Designing a nanobody against a DUF6916 domain protein

The target is a DUF6916 domain-containing protein from Phyllobacteriaceae, and the binder is a 117-residue nanobody. All structures and binding outcomes here are computed predictions, and none comes from an experiment.

Target sequence, possibly one domain of the protein: MVSAADFERAAGSVFTVSAGGRRFSLELTQVRRIEASPRDGGGFTLLFKGPGDVRLPQAIYHFTGDTIADDIFIVPVSVDASGYHYEAVFN

Starting nanobody: EVQLVESGGGLVQPGRSLTLSCAASGSSISTALMGWYRQAPGKQRELVAAIFNGQIWYADSVKGRFTISRDNAKNSIYLQMNSLRPEDTALYYCARQEPFDPDKIYWGQGTQVTVSS

Backbone model:
């Protein structure tokens, strides 16, 4: 099971994100711990940033980084000049 | 094949609670993204809550009021809806989304929730 600490060590890095033979690059921009969480080891929220010309639909994707490989459910939550932003919540 | 049957909808007063249930058959829910969507009259269907493995997501409009849960032994998910408001009035759908295929979603028939004085 991945932990907040695993992602904190990977903050700022780029993940290969894939589904259905398509591949995308998303940068892990924030890890925020959740204060009162029932999750073993504590809950956390991840924010990812991707290109502004592609909006990934909410879904489960394969995430592969330097030290982490996991299947993560992400939801697009905003878009700005830097690109689309996605949220995952482990709680 | 995959079938989803919702129950627990009804007419309730503002501030009250309801629990929705969704019984799945044809495939195990333990490896899938399961979610609750809702559609109010004249609105698009929107994701309300989703659960996948140890990951749980809520729409901002329901955070702190609604809780999704999963019982793998009963192959079922639930939506506990507290502090209901008139704007929560909608047809609520259970959904199973296939992993890694955002376009493949199995839908239930829906259960109506009406919040009115």
């Amino acid at each position: 099971m991945v932990s907040a600490a695993d992602f904190e060590r990977a903050a700022g890095s780029v993940f290969t994100v894939s589904a259905g033979g398509r591949r995308f690059s998303l940068e892990l921009t924030q890890v925020r711990r959740i204060e009162a969480s029932p999750r073993d080891g504590g809950g956390f929220t991840l924010l990812f940033k991707g290109p502004g010309d592609v909006r990934l639909p909410q879904a489960i994707y394969h995430f592969t980084g330097d030290t982490i490989a996991d299947d993560i459910f992400i939801v697009p939550v905003s878009v700005d000049a830097s690109g689309y932003h996605y949220e995952a919540v482990f709680n | 094949e995959v079938q989803l049957v919702e129950s627990g909808g009804g007419l309730v007063q503002p501030g009250r609670s309801l629990t929705l249930s969704c019984a799945a058959s044809g495939s195990s829910i333990s490896t899938a993204l399961m979610g609750w969507y809702r559609q109010a009259p004249g609105k698009q269907r929107e994701l309300v809550a989703a659960i996948f493995n140890g990951q749980i997501w809520y729409a901002d409009s329901v955070k702190g009021r609604f809780t999704i849960s999963r019982d793998n032994a009963k192959n079922s998910i639930y939506l506990q809806m507290n502090s209901l408001r008139p704007e929560d009035t909608a047809l609520y759908y259970c959904a199973r989304q296939e992993p890694f295929d955002p376009d493949k979603i199995y839908w239930g028939q829906g259960t109506q929730v009406t919040v009115s004085s």

Residues are numbered sequentially along each chain, not by an antibody scheme. The starting design sits on target strands and their neighbouring loops. Binder L33 in CDR1 and A50 and F52 in CDR2 cover a hydrophobic patch formed by target I60 and F73. Further along CDR2, residues 54 to 57 hydrogen-bond to the target, including its C-terminal stretch. In CDR3, F100 lies against target I60, Y61 and H62, with binder P102 nearby. Framework residues Y37 and L47 meet target Q58. Each design is made from, and compared with, the best so far, called the baseline.

1. The first design combines F52V, Q55M and F100G. Binder F52 rests on target I60 and D71, Q55 hydrogen-bonds to the backbone of target D71 and F73, and F100 contacts target A19, I60, Y61, H62 and D71. According to the structural model, these mutations decrease binding. V52 and M55 find hydrophobic contacts, but the glutamine's hydrogen bonds disappear, and G100 makes only a backbone bond to target G20. Lost aromatic packing and lost polar contacts may both contribute.

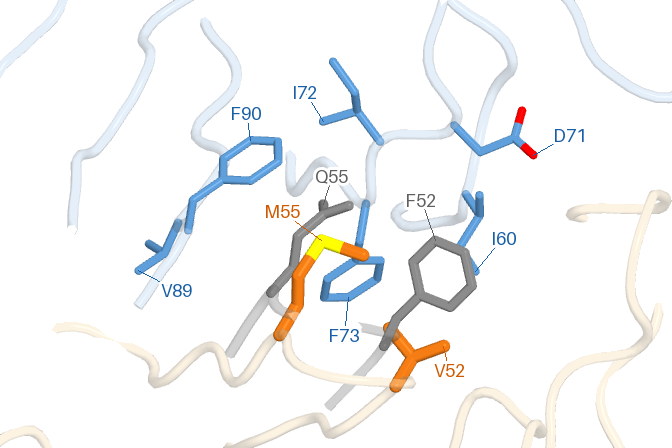
Q55M and F52V near target I60, D71, F73 and F90, with old side chains gray, new ones orange and target residues blue. Throughout, dashed lines are the polar contacts of just the one model drawn; a bond that most other predictions lack is treated as absent in the text.

2. Next come F52L, P99W and P102V. Binder F52 lies on target I60 and D71, P99 grazes target I60, and P102 rests against target P57 and A59. The prediction is a far worse binder. No reliable pose emerges, so there are no new contacts to read. Replacing both prolines may loosen CDR3, though their effect cannot be separated from that of F52L.

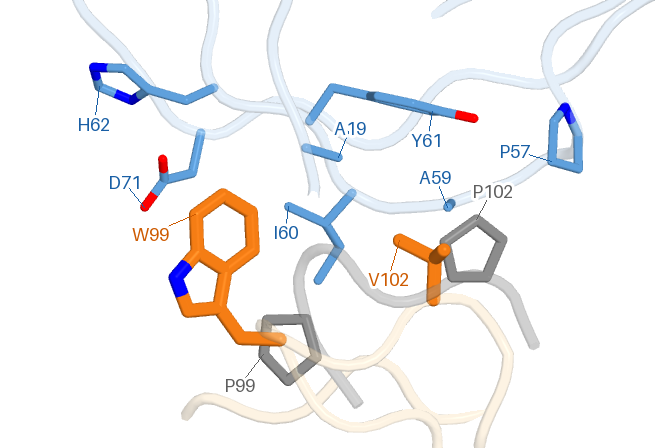
P102V and P99W, with target P57, A59, I60 and Y61.

3. F52W, W57M and F100N alter three aromatic residues. Binder F52 and F100 share target I60 and D71, while W57 covers target F73 and V75 and hydrogen-bonds to target E87. Scored against the target, this variant shows a large loss in predicted affinity. The model cannot place it with confidence. Removing the rings at 57 and 100 is a plausible cause, but no mutation is tested alone.

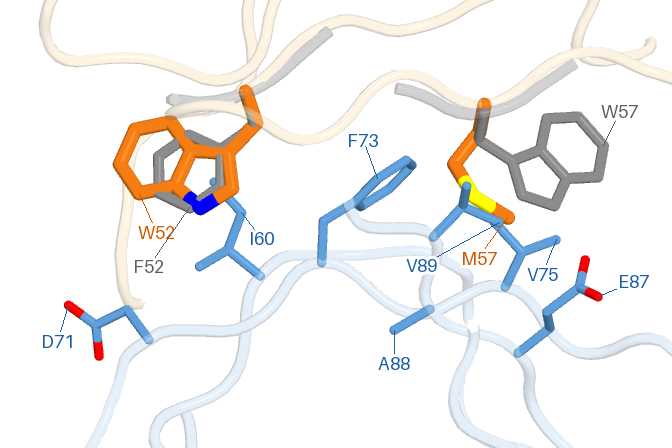
W57M and F52W, with target I60, D71, F73, V75 and E87.

4. I56Q changes a CDR2 residue whose backbone hydrogen-bonds to that of target V89. After this mutation, the binder is expected to gain affinity over the baseline. Q56 makes the same bond, so the contacts do not explain the gain. I56Q is carried forward.

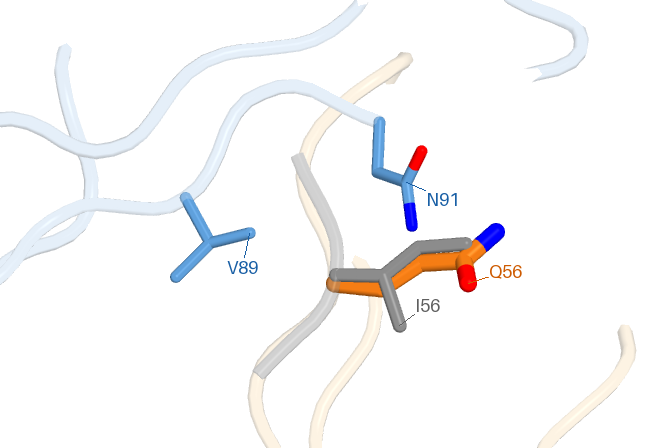
I56Q beside target V89 and N91.

5. Q56V is paired with F100S. Binder Q56 bonds to the backbone of target V89, and F100 adds backbone bonds with target G20 and I60 to its ring packing. The model indicates that the pair sharply decreases binding. V56 keeps its bond, but S100 has no stable contact, and binder G54, Q97 and P102 also lose interactions. Loss of the phenyl ring seems the likelier cause.

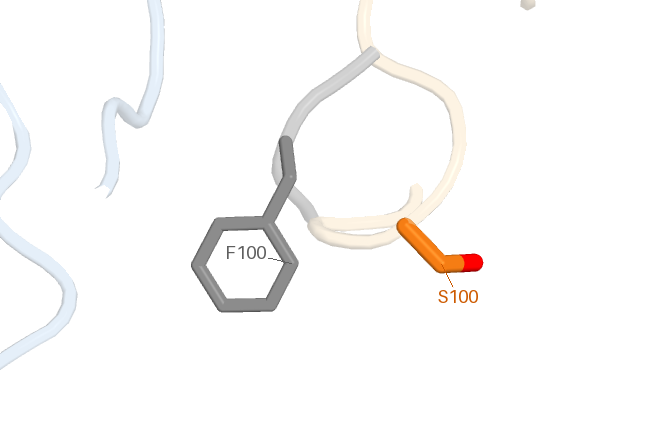
F100S, with the old binder laid onto the new pose and no target residue close enough to draw.

6. This design carries G54S, W57Y and Q97S. Binder G54 shares a backbone bond with target N91, W57 bonds to target E87, and Q97 bonds to the backbone of target Q58 and touches target A59. The computed result is a much worse binder. S54 adds a hydrogen bond to target R39. Y57 still covers target F73 and V75 but lacks the E87 bond, and S97 makes no lasting contact. The polar losses may outweigh the addition.

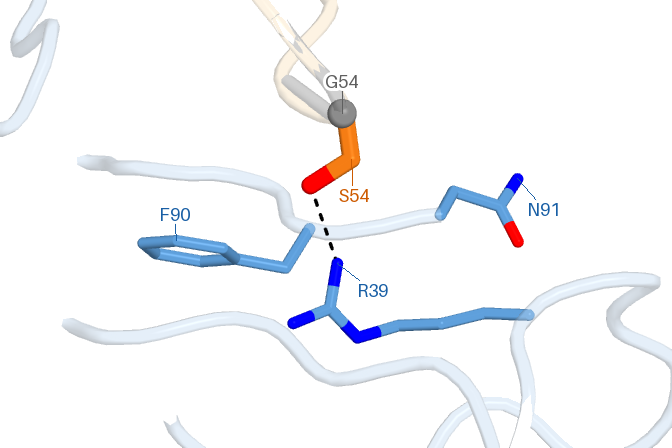
G54S near target R39, F90 and N91.

7. F52W, Q55D and Q56R all fall in CDR2. Binder F52 touches target I60 and D71, Q55 bonds to the backbone of target D71 and F73, and Q56 to that of target V89. Modelled against the target, the variant shows a large gain in affinity. D55 forms a salt bridge with target R39, lies against F90 and bonds to the backbone of N91. W52 keeps the phenylalanine's partners, while R56 only brushes the target. The new charge pair is an attractive explanation, although the mutations are not separated. All three enter the baseline.

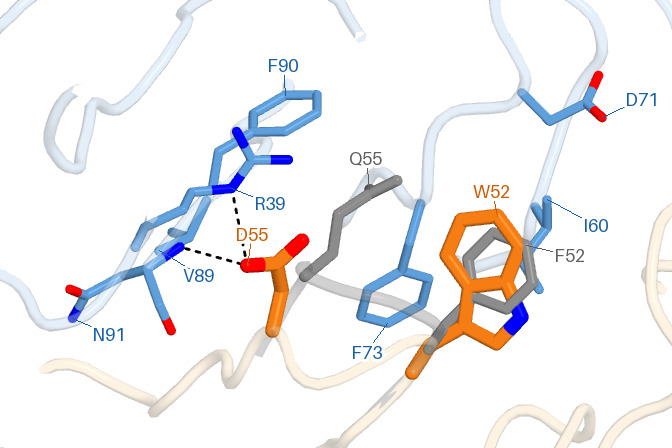
Q55D and F52W, with target R39, I60, D71, F90 and N91.

8. L33A comes with G54S. Binder L33 sits on target I60 and F73, and G54 only skims target N91. With these changes, the binder is predicted to gain affinity over the baseline. A33 reaches the same hydrophobic pair, S54 remains peripheral, and binder R56 gains a backbone hydrogen bond to target N91, though W57 and Q97 in the binder shed some contacts. A smaller residue at 33 may let the surfaces settle together more comfortably. Both mutations are kept.

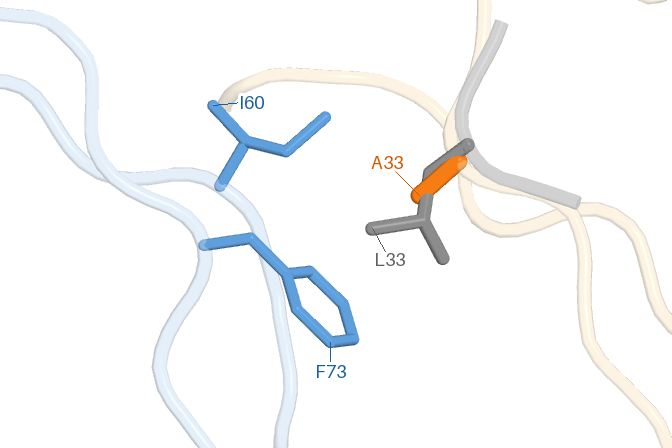
L33A against target I60 and F73.

9. D101N removes the charge from a CDR3 residue that scarcely reaches target A19. According to the structural model, it leaves binding essentially unaffected. N101 is just as marginal, which suggests that this charge matters little to the interface. The baseline retains D101.

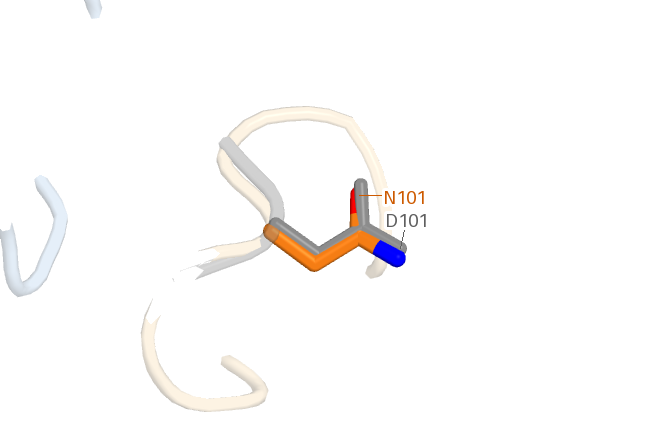
D101N, with no target residue near enough to be shown.

10. F100N and P102A change CDR3. Binder F100 nestles against target I60, Y61, H62 and D71, and P102 against target A19, P57, A59 and Y61. The pair gives a far worse predicted binder. N100 merely grazes target G20, and A102 retains only target Y61. A polar amide and a methyl group probably cannot cover the surface that the two rings do.

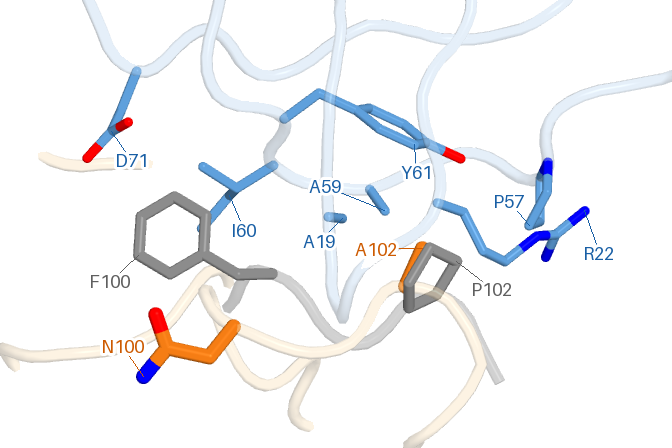
P102A and F100N, with target A19, P57, A59, I60 and Y61.

11. P102F and D103W introduce aromatic side chains. Binder P102 sits among target A19, P57, A59 and Y61, and D103 forms a salt bridge with target R22. Evaluated against the target, this variant shows a large computed loss in affinity. F102 keeps the proline's partners except A59, while W103 hardly reaches target G20. The extra bulk appears to offer little in return for the salt bridge.

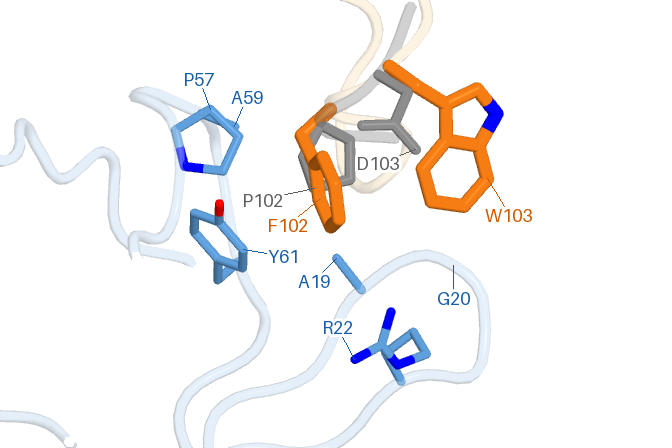
P102F and D103W, with target A19, G20, R22, P57 and Y61.

12. F100G is now made alone, removing the ring that lies against target I60, Y61, H62 and D71. Afterwards, the binder is expected to show a large loss in affinity relative to the baseline. G100 keeps the backbone bond to target G20 but loses the one to target I60, along with all its packing. Binder R56, W57 and P99 lose contacts too. This isolates the importance of F100, whose ring probably both buries target surface and steadies the loop.

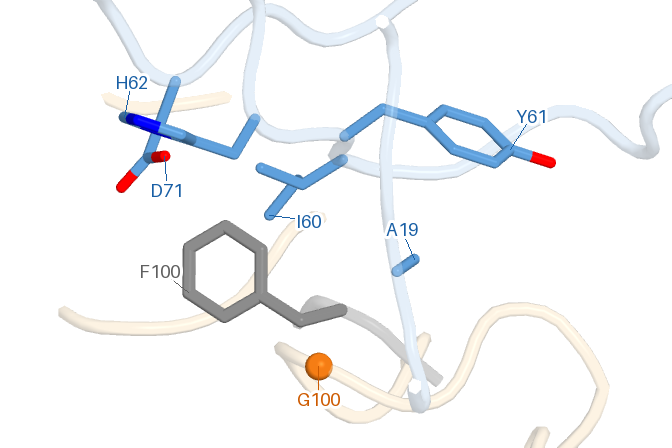
F100G, with target A19, I60, Y61, H62 and D71.

13. P99S and D103N replace the proline resting on target I60 and the aspartate paired with target R22. In the model, they greatly decrease binding. Both new residues make only glancing contact, and the salt bridge is gone. Binder F100 also loses its backbone bond to target I60, and P102 leaves target A59. Lost charge, a more flexible loop or both could be responsible.

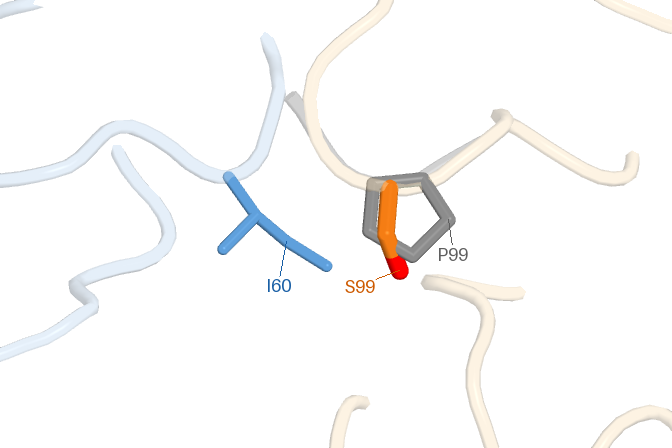
P99S beside target I60.

14. R56K, W57R and P102I span two loops. Binder R56 bonds through its backbone to target N91, W57 contacts target V75 and E87, and P102 fits among target A19, P57, A59 and Y61. The predicted outcome is a much worse binder. Its pose is too uncertain to interpret. Arginine might seem a natural partner for target E87, but this combination gives no sign that it can stand in for tryptophan.

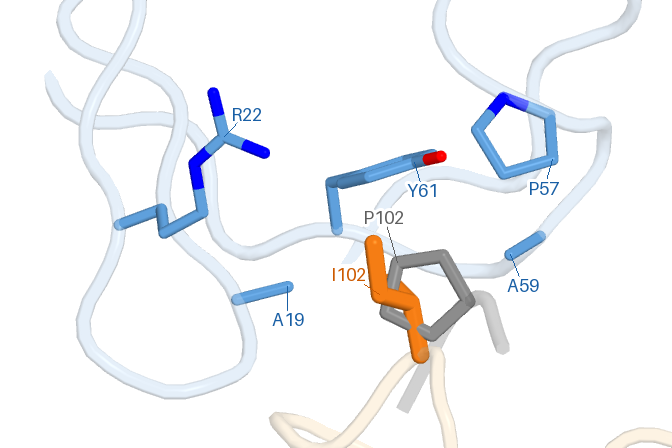
P102I, with target A19, R22, P57, A59 and Y61.

15. P99G, F100W and D103Y rework CDR3. Binder P99 touches target I60, F100 lies along target I60 to H62, and D103 pairs with target R22. Scored against the target, the variant suffers a large loss in predicted affinity. Neither G99 nor W100 holds a contact, and Y103 rests on target P57 with no salt bridge. An aromatic residue at 100 is apparently not enough, at least when the surrounding loop also changes.

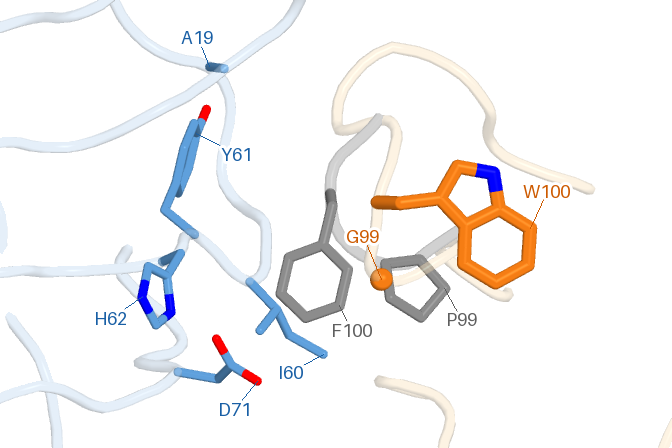
F100W and P99G, with target A19, I60, Y61, H62 and D71.

16. A33L restores the original leucine where alanine touches target I60 and F73. After this reversion, the binder is expected to lose affinity relative to the baseline. L33 keeps those partners and adds target A59, but binder P99 and the backbone of F100 lose their interactions with target I60. Leucine may crowd CDR3 out of its preferred position. This supports a contribution from L33A in design 8.

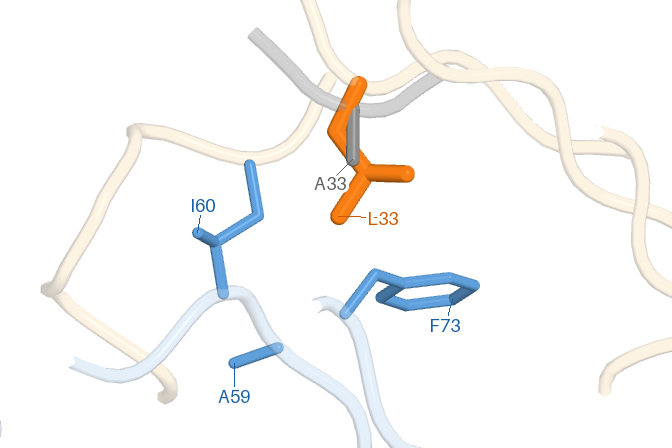
A33L near target A59, I60 and F73.

17. P99F, F100K and D103Q replace the binder's proline on target I60, its ring against target I60 to H62, and its partner for target R22. The structural model has them strongly decreasing binding. The nanobody adopts a different pose, with F99 and K100 disengaged and Q103 over by target I72, F73 and F90. Those contacts probably reflect a loop that has lost its usual anchoring.

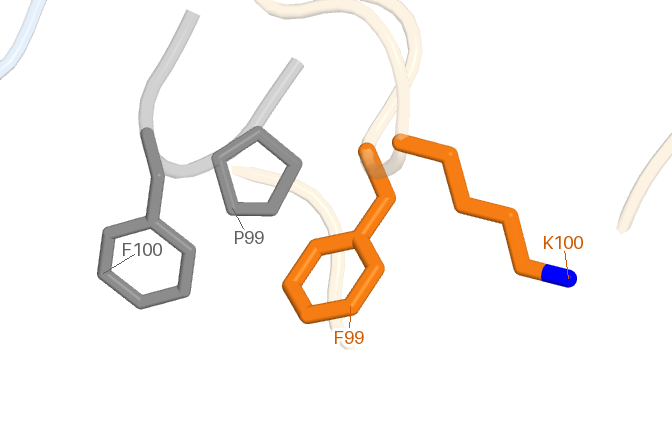
F100K and P99F, with the old binder laid onto the new pose and no target residue within drawing range.

18. R56F and W57V change neighbours in CDR2. The backbone of binder R56 bonds to target N91, while W57 lies on target V75 and E87 and hydrogen-bonds to the latter. The prediction is a far worse binder, with no dependable pose. Valine has neither the broad face of an indole nor its hydrogen-bond donor, which may explain the loss, although R56F could contribute.

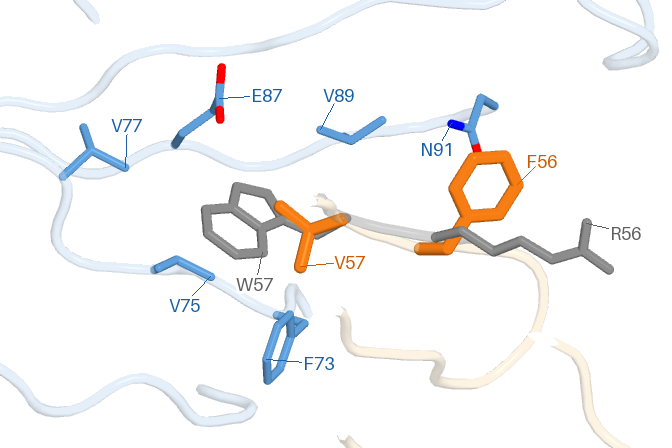
W57V and R56F laid onto the earlier design's pose, with target F73, V75, E87, V89 and N91.

19. W57F, P99I and D103E each keep some of the original chemistry. Binder W57 contacts target V75 and E87, P99 meets target I60, and D103 pairs with target R22. Modelled against the target, the variant shows a large loss in affinity. The pose shifts, putting F57 on target F73 and I99 on target I60, H62 and D71. E103 finds no steady partner, and the binder's framework lets go of target Q58. Precise shape and reach seem to matter beyond simply preserving a ring or a charge.

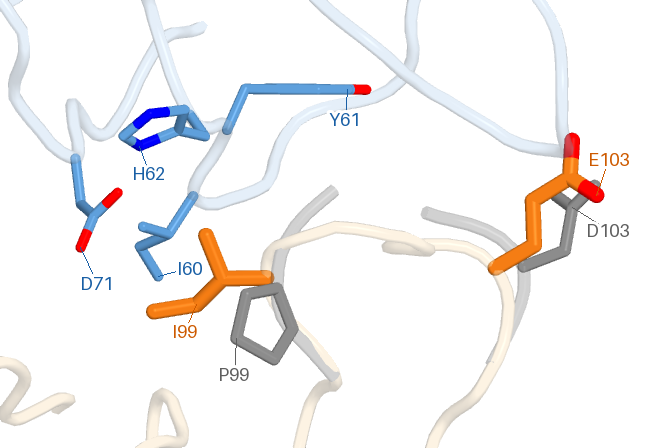
P99I and D103E, with the old binder laid onto the new pose, near target I60, Y61, H62 and D71.

The best design overall is design 8. It differs from the start by L33A, F52W, G54S, Q55D and I56R, is predicted to bind far better, and has a confidently modelled interface.

Final nanobody: EVQLVESGGGLVQPGRSLTLSCAASGSSISTAAMGWYRQAPGKQRELVAAIWNSDRWYADSVKGRFTISRDNAKNSIYLQMNSLRPEDTALYYCARQEPFDPDKIYWGQGTQVTVSS

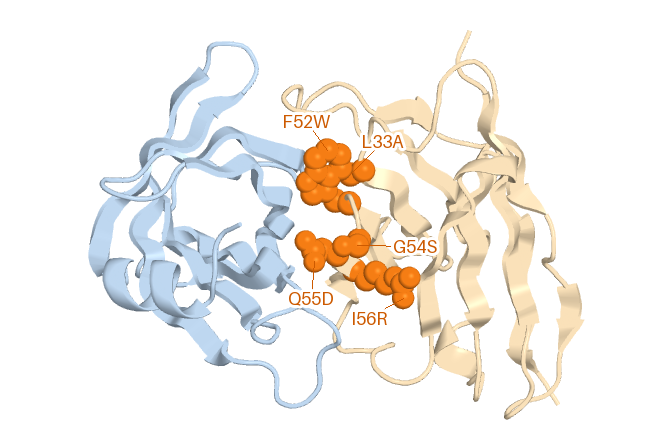
The whole final complex, with the target pale blue, the binder pale orange and side chains that differ from the start as orange spheres.

The predictions favor a binder that covers target I60 and F73 without crowding them. Alanine suits binder position 33 better than leucine, and A50 and an aromatic residue at 52 complete the cover. At the edges, the favored design pairs binder D55 with target R39 and binder D103 with target R22, though neither aspartate is tested alone. Framework Y37 and L47 hold target Q58.

The clearest preference is for phenylalanine at binder position 100, with its ring against target I60, Y61, H62 and D71 and its backbone bonded to target G20 and I60. Designs with several mutations also point to keeping the prolines at 99 and 102, and tryptophan at 57 for its packing and its hydrogen bond to target E87. Binder positions 54, 56 and 101 contribute little side-chain contact and look more tolerant. The predictions argue against shrinking F100, replacing W57, or making changes around CDR3 that sacrifice its prolines or its salt bridge.